Scientist: What surface of the target does this minibinder cover?

Colleague: The target is release factor glutamine methyltransferase, and the modelled site takes in a helix, a neighbouring strand and the loop between them. The structures are computed, and every effect on binding is a call made from a predicted interface, with nothing measured.

Scientist: Here is the target sequence: MRVISGKAKGHKLKTIEGFQTRPTTDRIKETLFNMIAFDLPQCQFLDLFSGSGAIGIEALSRGAQQCIFVEKSKKACEIIIENLEHTKLQQYAVLLQKDVEEALSLLKLQQKKFDIIFLDPPYQSVLAEEVCSKIVEYGLLKQQGYIIWERSAQIQRKEICGLNMVKEKNYKTTVMTFLALEEKEV

And the 65-residue starting binder: MAITLKELYRARQEQGGVPGISFKKRSDNRYILIFIDEKDNQYDYELEQNEDGKYELLREEKKEQ

Here is the predicted structure of the unmutated complex.
Amino acid sequence: MRVISGKAKGHKLKTIEGFQTRPTTDRIKETLFNMIAFDLPQCQFLDLFSGSGAIGIEALSRGAQQCIFVEKSKKACEIIIENLEHTKLQQYAVLLQKDVEEALSLLKLQQKKFDIIFLDPPYQSVLAEEVCSKIVEYGLLKQQGYIIWERSAQIQRKEICGLNMVKEKNYKTTVMTFLALEEKEV
Amino acid sequence: MAITLKELYRARQEQGGVPGISFKKRSDNRYILIFIDEKDNQYDYELEQNEDGKYELLREEKKEQ
Repeated sequence: MRVISGKAKGHKLKTIEGFQTRPTTDRIKETLFNMIAFDLPQCQFLDLFSGSGAIGIEALSRGAQQCIFVEKSKKACEIIIENLEHTKLQQYAVLLQKDVEEALSLLKLQQKKFDIIFLDPPYQSVLAEEVCSKIVEYGLLKQQGYIIWERSAQIQRKEICGLNMVKEKNYKTTVMTFLALEEKEV
Repeated sequence: MAITLKELYRARQEQGGVPGISFKKRSDNRYILIFIDEKDNQYDYELEQNEDGKYELLREEKKEQ
């Protein structure tokens, strides 16, 4: 996988899974980031379940002010650090080596708020729905911000209290669901 | 003794920490690498980047909260 655009365009990124590659990599990443391109400059970006950091690093390359990466695996965190150093984007990064629930609790205590929150949990819609509910409960999403949930097309989405689905994009086996806060008046 | 960020991360991990890691620019070639341990103690590593893109440790400070 490579950085598609921005400050680090063309840099090749190390990956975690040599045998399990998603066909969604560069093409889907490009389509996603073209859709959100105008929201990226100076944004606060949260990359949950970061893996190799490819999503957060693309956001930084395209002008995000900061990206917080959440990843509990030591091996994955080493890869994120290598990729950040290689792309020279480390000064804009925060890495939390924690599970997502611990990280969200910490971010609540620090009163952090994000413009864009990305999540690609490795398994179940139940985990993603719980994470989204905590994001709302903890006040981690800015009023004009949105959550991007990458999921398998086989995983059925349930409604999440406090969030509206504002957009979905289907890529055969992968779906990108955009969620925004309910009840923004003005 | 110039080092990479990966080497700093590994060294901190071997000391038993699973830190939050933040990296911030302070000035032209000066940076702060911030570790947050599991008890929320903050450790600041003041770094100077050389021409090879590696870092020299200038200062280490534990922040009390």

How does Q13E in the binder look for binding?

Colleague: Promising: predicted binding improves, and this variant becomes the parent on which the next is built. The starting design has no reliable placement on the target. Now E13, in the binder's first helix, rests against target K74 and hydrogen bonds to target Q97. An acid near that lysine plausibly helps the helix settle.

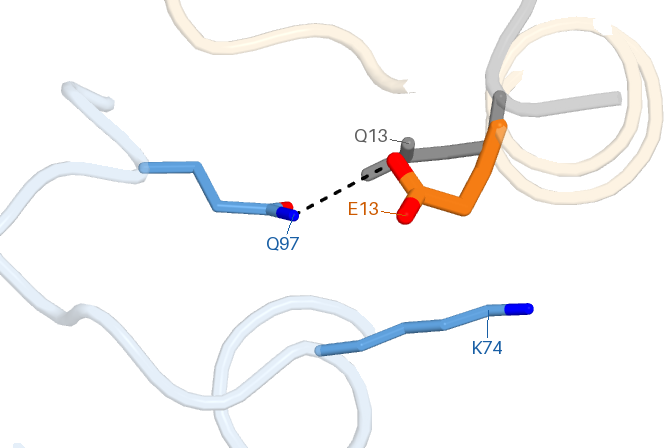
Q13E beside target K74 and Q97, with the old side chain gray, the new one orange and target residues blue. Throughout, dashed lines are the polar contacts of just the one model drawn; the description keeps to bonds found in a majority of the models.

Scientist: Give a verdict on E13K: tighter, looser or the same?

Colleague: Much looser, by prediction, so E13 stays. The glutamate touches target K74 and Q97, whereas with lysine the binder cannot be placed with confidence. Repulsion from K74 is a reasonable inference.

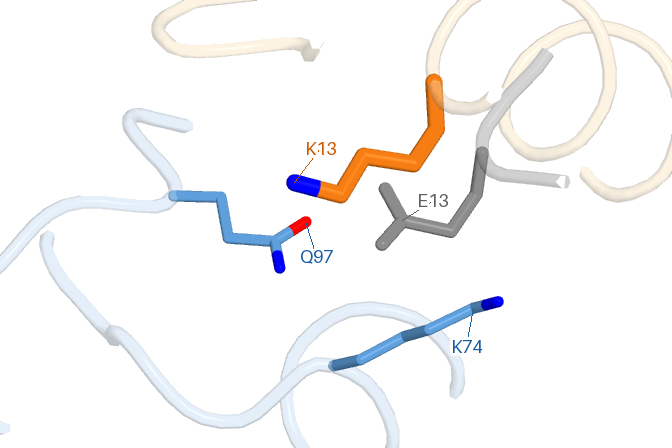
E13K with target K74 and Q97.

Scientist: Would you keep the T4S variant or drop it?

Colleague: Either way; predicted binding hardly shifts, and the parent retains T4. Threonine and serine at this loop position both just graze target E85, so the extra methyl group seems to matter little.

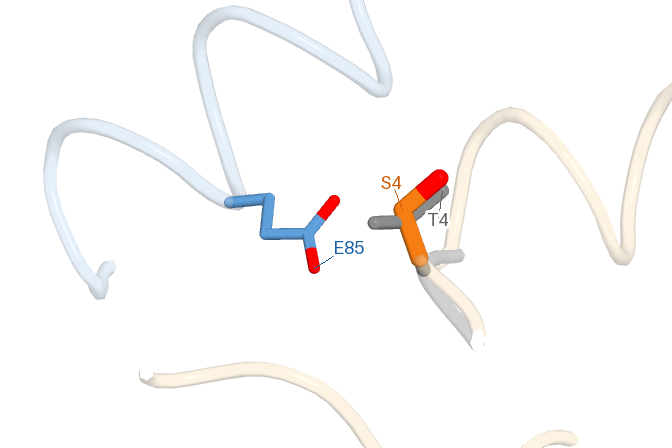
T4S near target E85.

Scientist: How does Y9T look?

Colleague: Very poor; modelled binding deteriorates sharply, and Y9 stays. From the first helix, the tyrosine lies against target K74, E78 and I81 and hydrogen bonds to Q97. The variant has no dependable pose, probably because threonine is too short to span that patch.

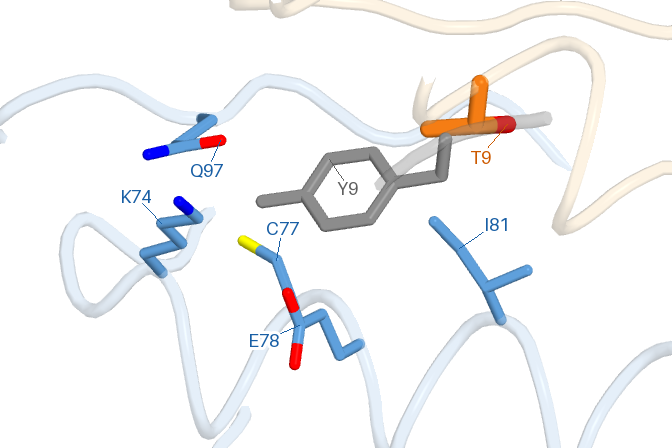
Y9T among target K74, C77, E78, I81 and Q97.

Scientist: Is L5H/I21F tighter, looser or the same?

Colleague: Far looser in the prediction, so neither is kept. In the parent's helix, L5 contacts target E85 and Q90, with a backbone hydrogen bond to E85. Binder I21, in the first strand, sits against target L95 and pairs with it backbone to backbone. The variant loses its defined placement. A more polar histidine or a bulkier phenylalanine could each fit badly, but their effects are not separated.

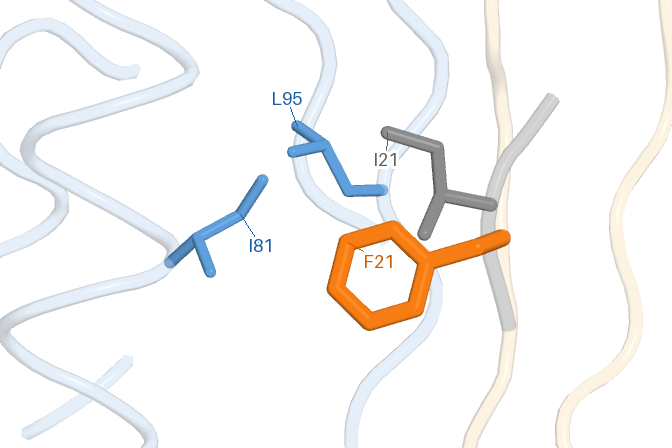
The I21F substitution with target I81 and L95.

Scientist: Keep or drop S22L/F23Y?

Colleague: Drop it; computed binding suffers badly. In the parent's first strand, S22 touches target V94, and F23 lies against target Q90 and Q91. No convincing complex emerges for the variant. Leucine may crowd the strand, or the added hydroxyl may lack room; either could be responsible.

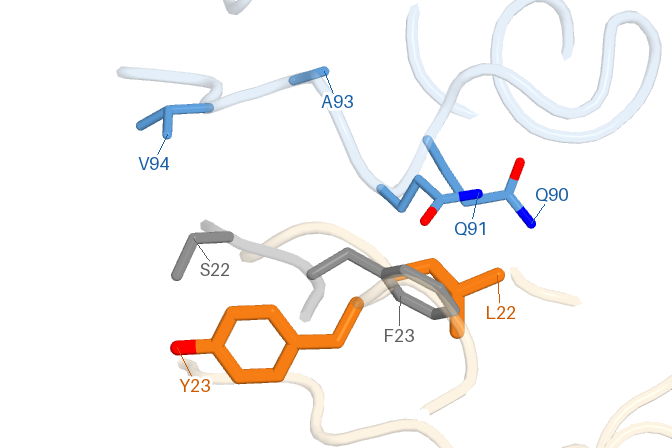
S22L/F23Y laid onto the parent's pose, with target Q90, Q91, A93 and V94.

Scientist: How does L5K/R10H look for binding?

Colleague: Very poor; it is expected to deteriorate greatly, so the parent stands. Both positions are in the binder's helix, where L5 meets target E85 and Q90, and R10 forms a salt bridge with target E78. The variant's placement is uncertain. Histidine is shorter than arginine and mostly neutral, while lysine puts a charge where leucine was. Either might do the damage.

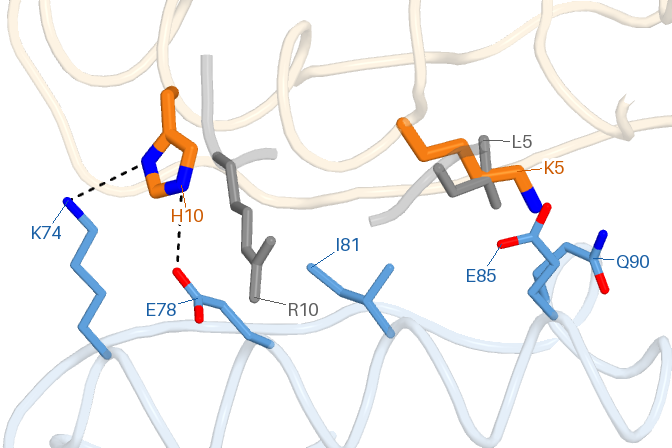
L5K/R10H with target K74, E78, I81, E85 and Q90.

Scientist: Your verdict on K25S?

Colleague: Looser, as modelled, and K25 stays. This first-strand lysine leans on target Q91, and with serine the binder has no trustworthy pose. The long aliphatic part of lysine may supply packing that serine cannot.

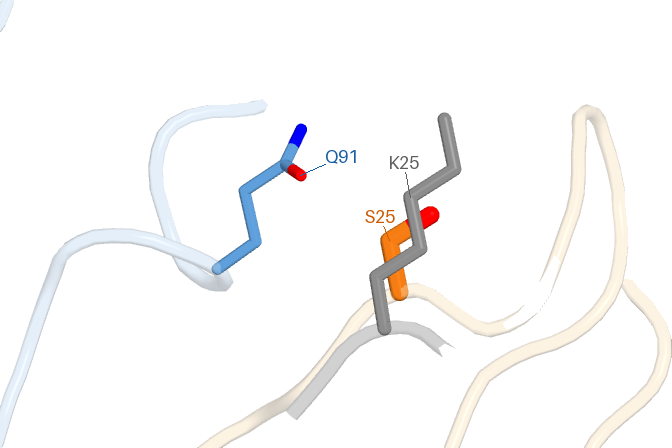
K25S beside target Q91.

Scientist: Would you keep G20I?

Colleague: Keep it; predicted binding improves greatly, making this the new parent. Glycine in the first strand only brushes target L95 and L96, whereas isoleucine nestles against target L96 and L106. A branched hydrophobic side chain suits both a strand and a leucine patch, which probably explains the gain. Elsewhere, binder Y9 adds a hydrogen bond to the backbone of target K74, and binder Y55 comes against target E85.

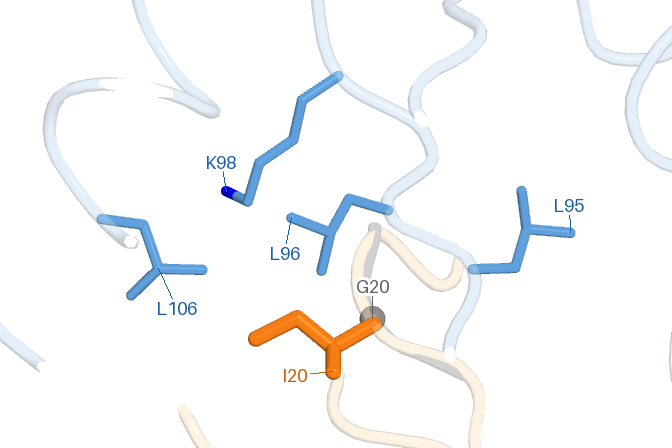
G20I with target L95, L96, K98 and L106.

Scientist: How does Y9L look?

Colleague: Very poor; computed binding falls steeply, so tyrosine remains. Leucine still meets target I81, but gives up the packing against target E78 and Q97 and the hydrogen bonds to Q97 and the K74 backbone. Binder E13 also ends up near the like charge of target E78, although binder K6 is no longer close to target K14. Hydrophobicity alone appears insufficient here.

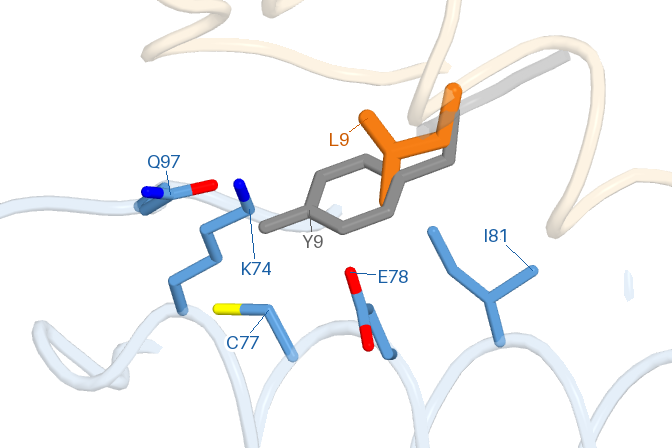
Y9L among target K74, C77, E78, I81 and Q97.

Scientist: Tighter, looser or the same for K6Y?

Colleague: Looser by prediction, so K6 stays. Both side chains reach from the helix to target E78 and E82, but only lysine makes a salt bridge with E82. That attraction seems to outweigh its closeness to the positive target K14. Binder Y9 also loses its hydrogen bond to the backbone of target K74.

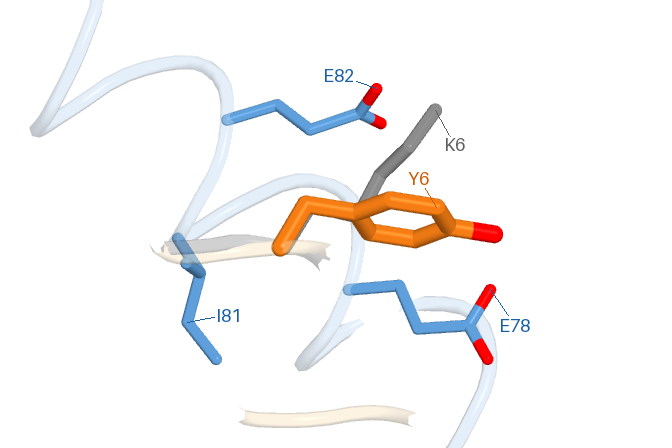
K6Y with target E78, I81 and E82.

Scientist: Keep or drop S22A/Y31W?

Colleague: Keep it; modelled binding improves, and both enter the parent. Alanine, like serine, only skims target A93 and V94. In the binder's second strand, Y31 has no consistent target contact, while W31 lies against target Q90 and Q91. The larger ring is a tempting explanation, but no variant isolates it.

Other contacts shift too. Binder L5 gains target I81 while losing Q90 and its backbone hydrogen bond to E85. Binder Y55 gains a hydrogen bond to target E85, and binder Y9 loses the one to target K74.

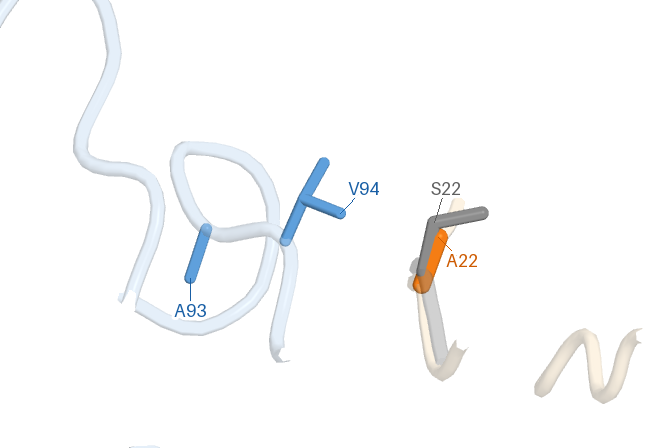
The S22A substitution beside target A93 and V94.

Scientist: How does E13Q/P19S look?

Colleague: Promising: predicted binding improves, and both are carried forward. Restoring glutamine gives up the salt bridge that E13 makes with target K74 in this parent, but preserves the packing there and the hydrogen bond to target Q97. In the first strand, S19 keeps proline's backbone pairing with Q97 and replaces packing against target K98 with a hydrogen bond.

Binder Y9 regains its bond to the target K74 backbone, and binder V18 adds a backbone hydrogen bond to target Q97. However, Y9 no longer packs against Q97, nor binder I20 against target L106. The added hydrogen bonds may outweigh those losses, but the pair does not show that glutamine itself beats glutamate.

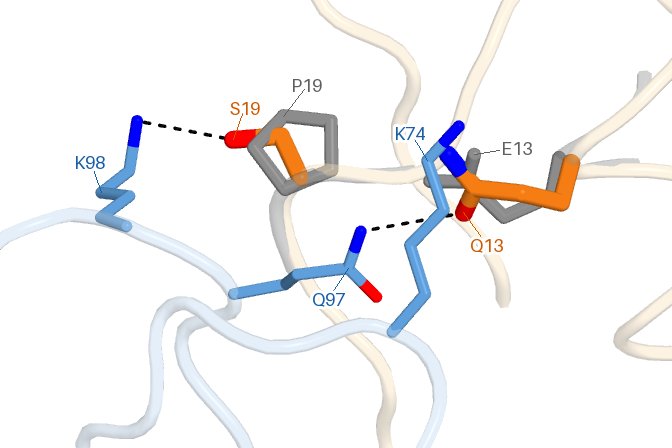
E13Q/P19S with target K74, Q97 and K98.

Scientist: What is the verdict on Y9S?

Colleague: Looser, as computed, and Y9 stays. Serine scarcely reaches target I81, whereas tyrosine covers target E78 and I81 and hydrogen bonds to K74 and Q97. Binder K6 also loses its packing against target E78, binder D52 its salt bridge with target K88, and binder Y55 its hydrogen bond to target E85. This suggests that the tyrosine helps seat the wider interface.

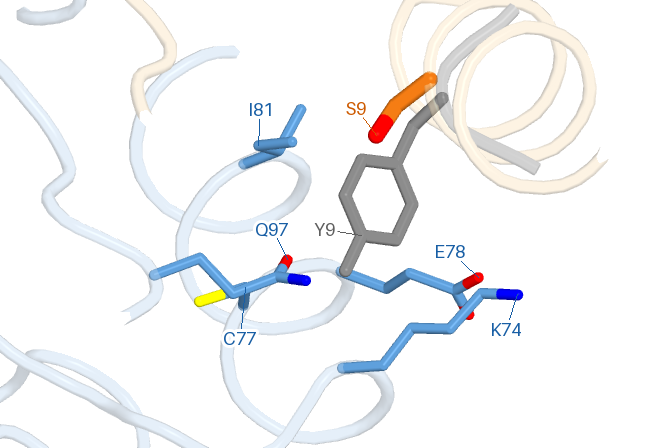
Y9S among target K74, C77, E78, I81 and Q97.

Scientist: Would you keep V18I or drop it?

Colleague: Either way; expected binding is about the same, and the parent retains V18. This loop residue hydrogen bonds to target Q97 through its backbone, which valine and isoleucine both provide.

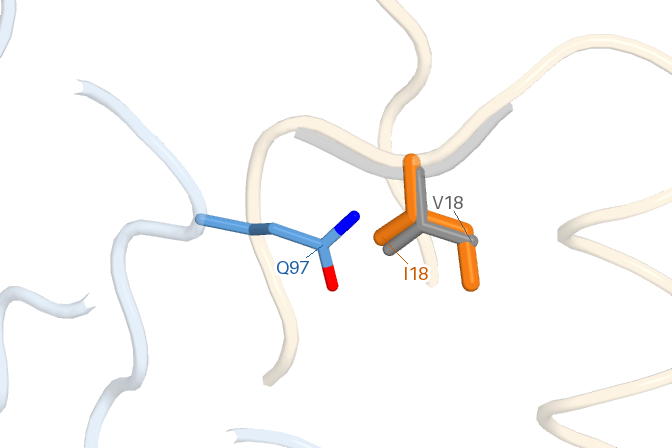
V18I near target Q97.

Scientist: Which design comes out best overall?

Colleague: The one carrying P19S/G20I/S22A/Y31W, with position 13 back at glutamine. Its predicted binding is far better than the starting design's, and its interface is modelled with confidence.

Its sequence is: MAITLKELYRARQEQGGVSIIAFKKRSDNRWILIFIDEKDNQYDYELEQNEDGKYELLREEKKEQ

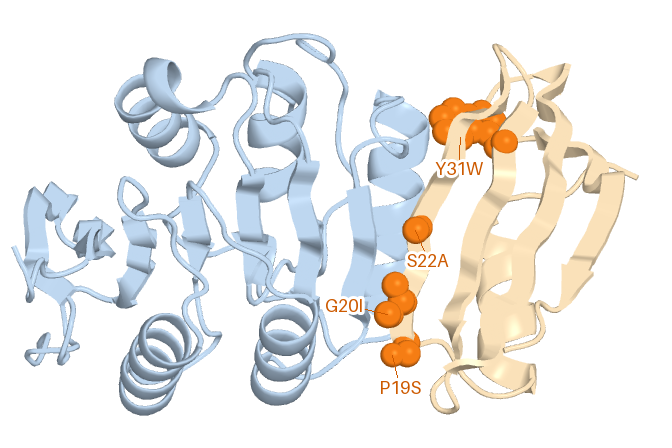
The whole final complex, with the target pale blue, the binder pale orange and side chains that differ from the start as orange spheres.

Scientist: So what does this target want from a binder?

Colleague: On the binder's helix, the predictions favor tyrosine at position 9, combining ring packing with hydrogen bonds, and positive K6 and R10 facing target E82 and E78. Binder L5 covers target I81 and E85, while glutamine or glutamate at position 13 reaches target K74 and Q97.

Along the binder's first strand, they favor backbone pairing from S19 and I21 to target Q97 and L95, with a branched hydrophobic residue at position 20 against target L96. Binder F23, K25 and W31 lay large side chains over the target's Q90 and Q91 loop, and binder D52 and Y55 add polar links to target K88 and E85. Support for D52 and Y55 comes from contacts alone, and positions 5, 10, 19, 21, 22, 23 and 31 change only in pairs.

The predictions argue against threonine, leucine or serine at binder position 9, lysine at 13, tyrosine at 6, serine at 25 and leaving glycine at 20. They also disfavor L5H/I21F, S22L/F23Y and L5K/R10H, while conservative substitutions at loop positions 4 and 18 make little difference.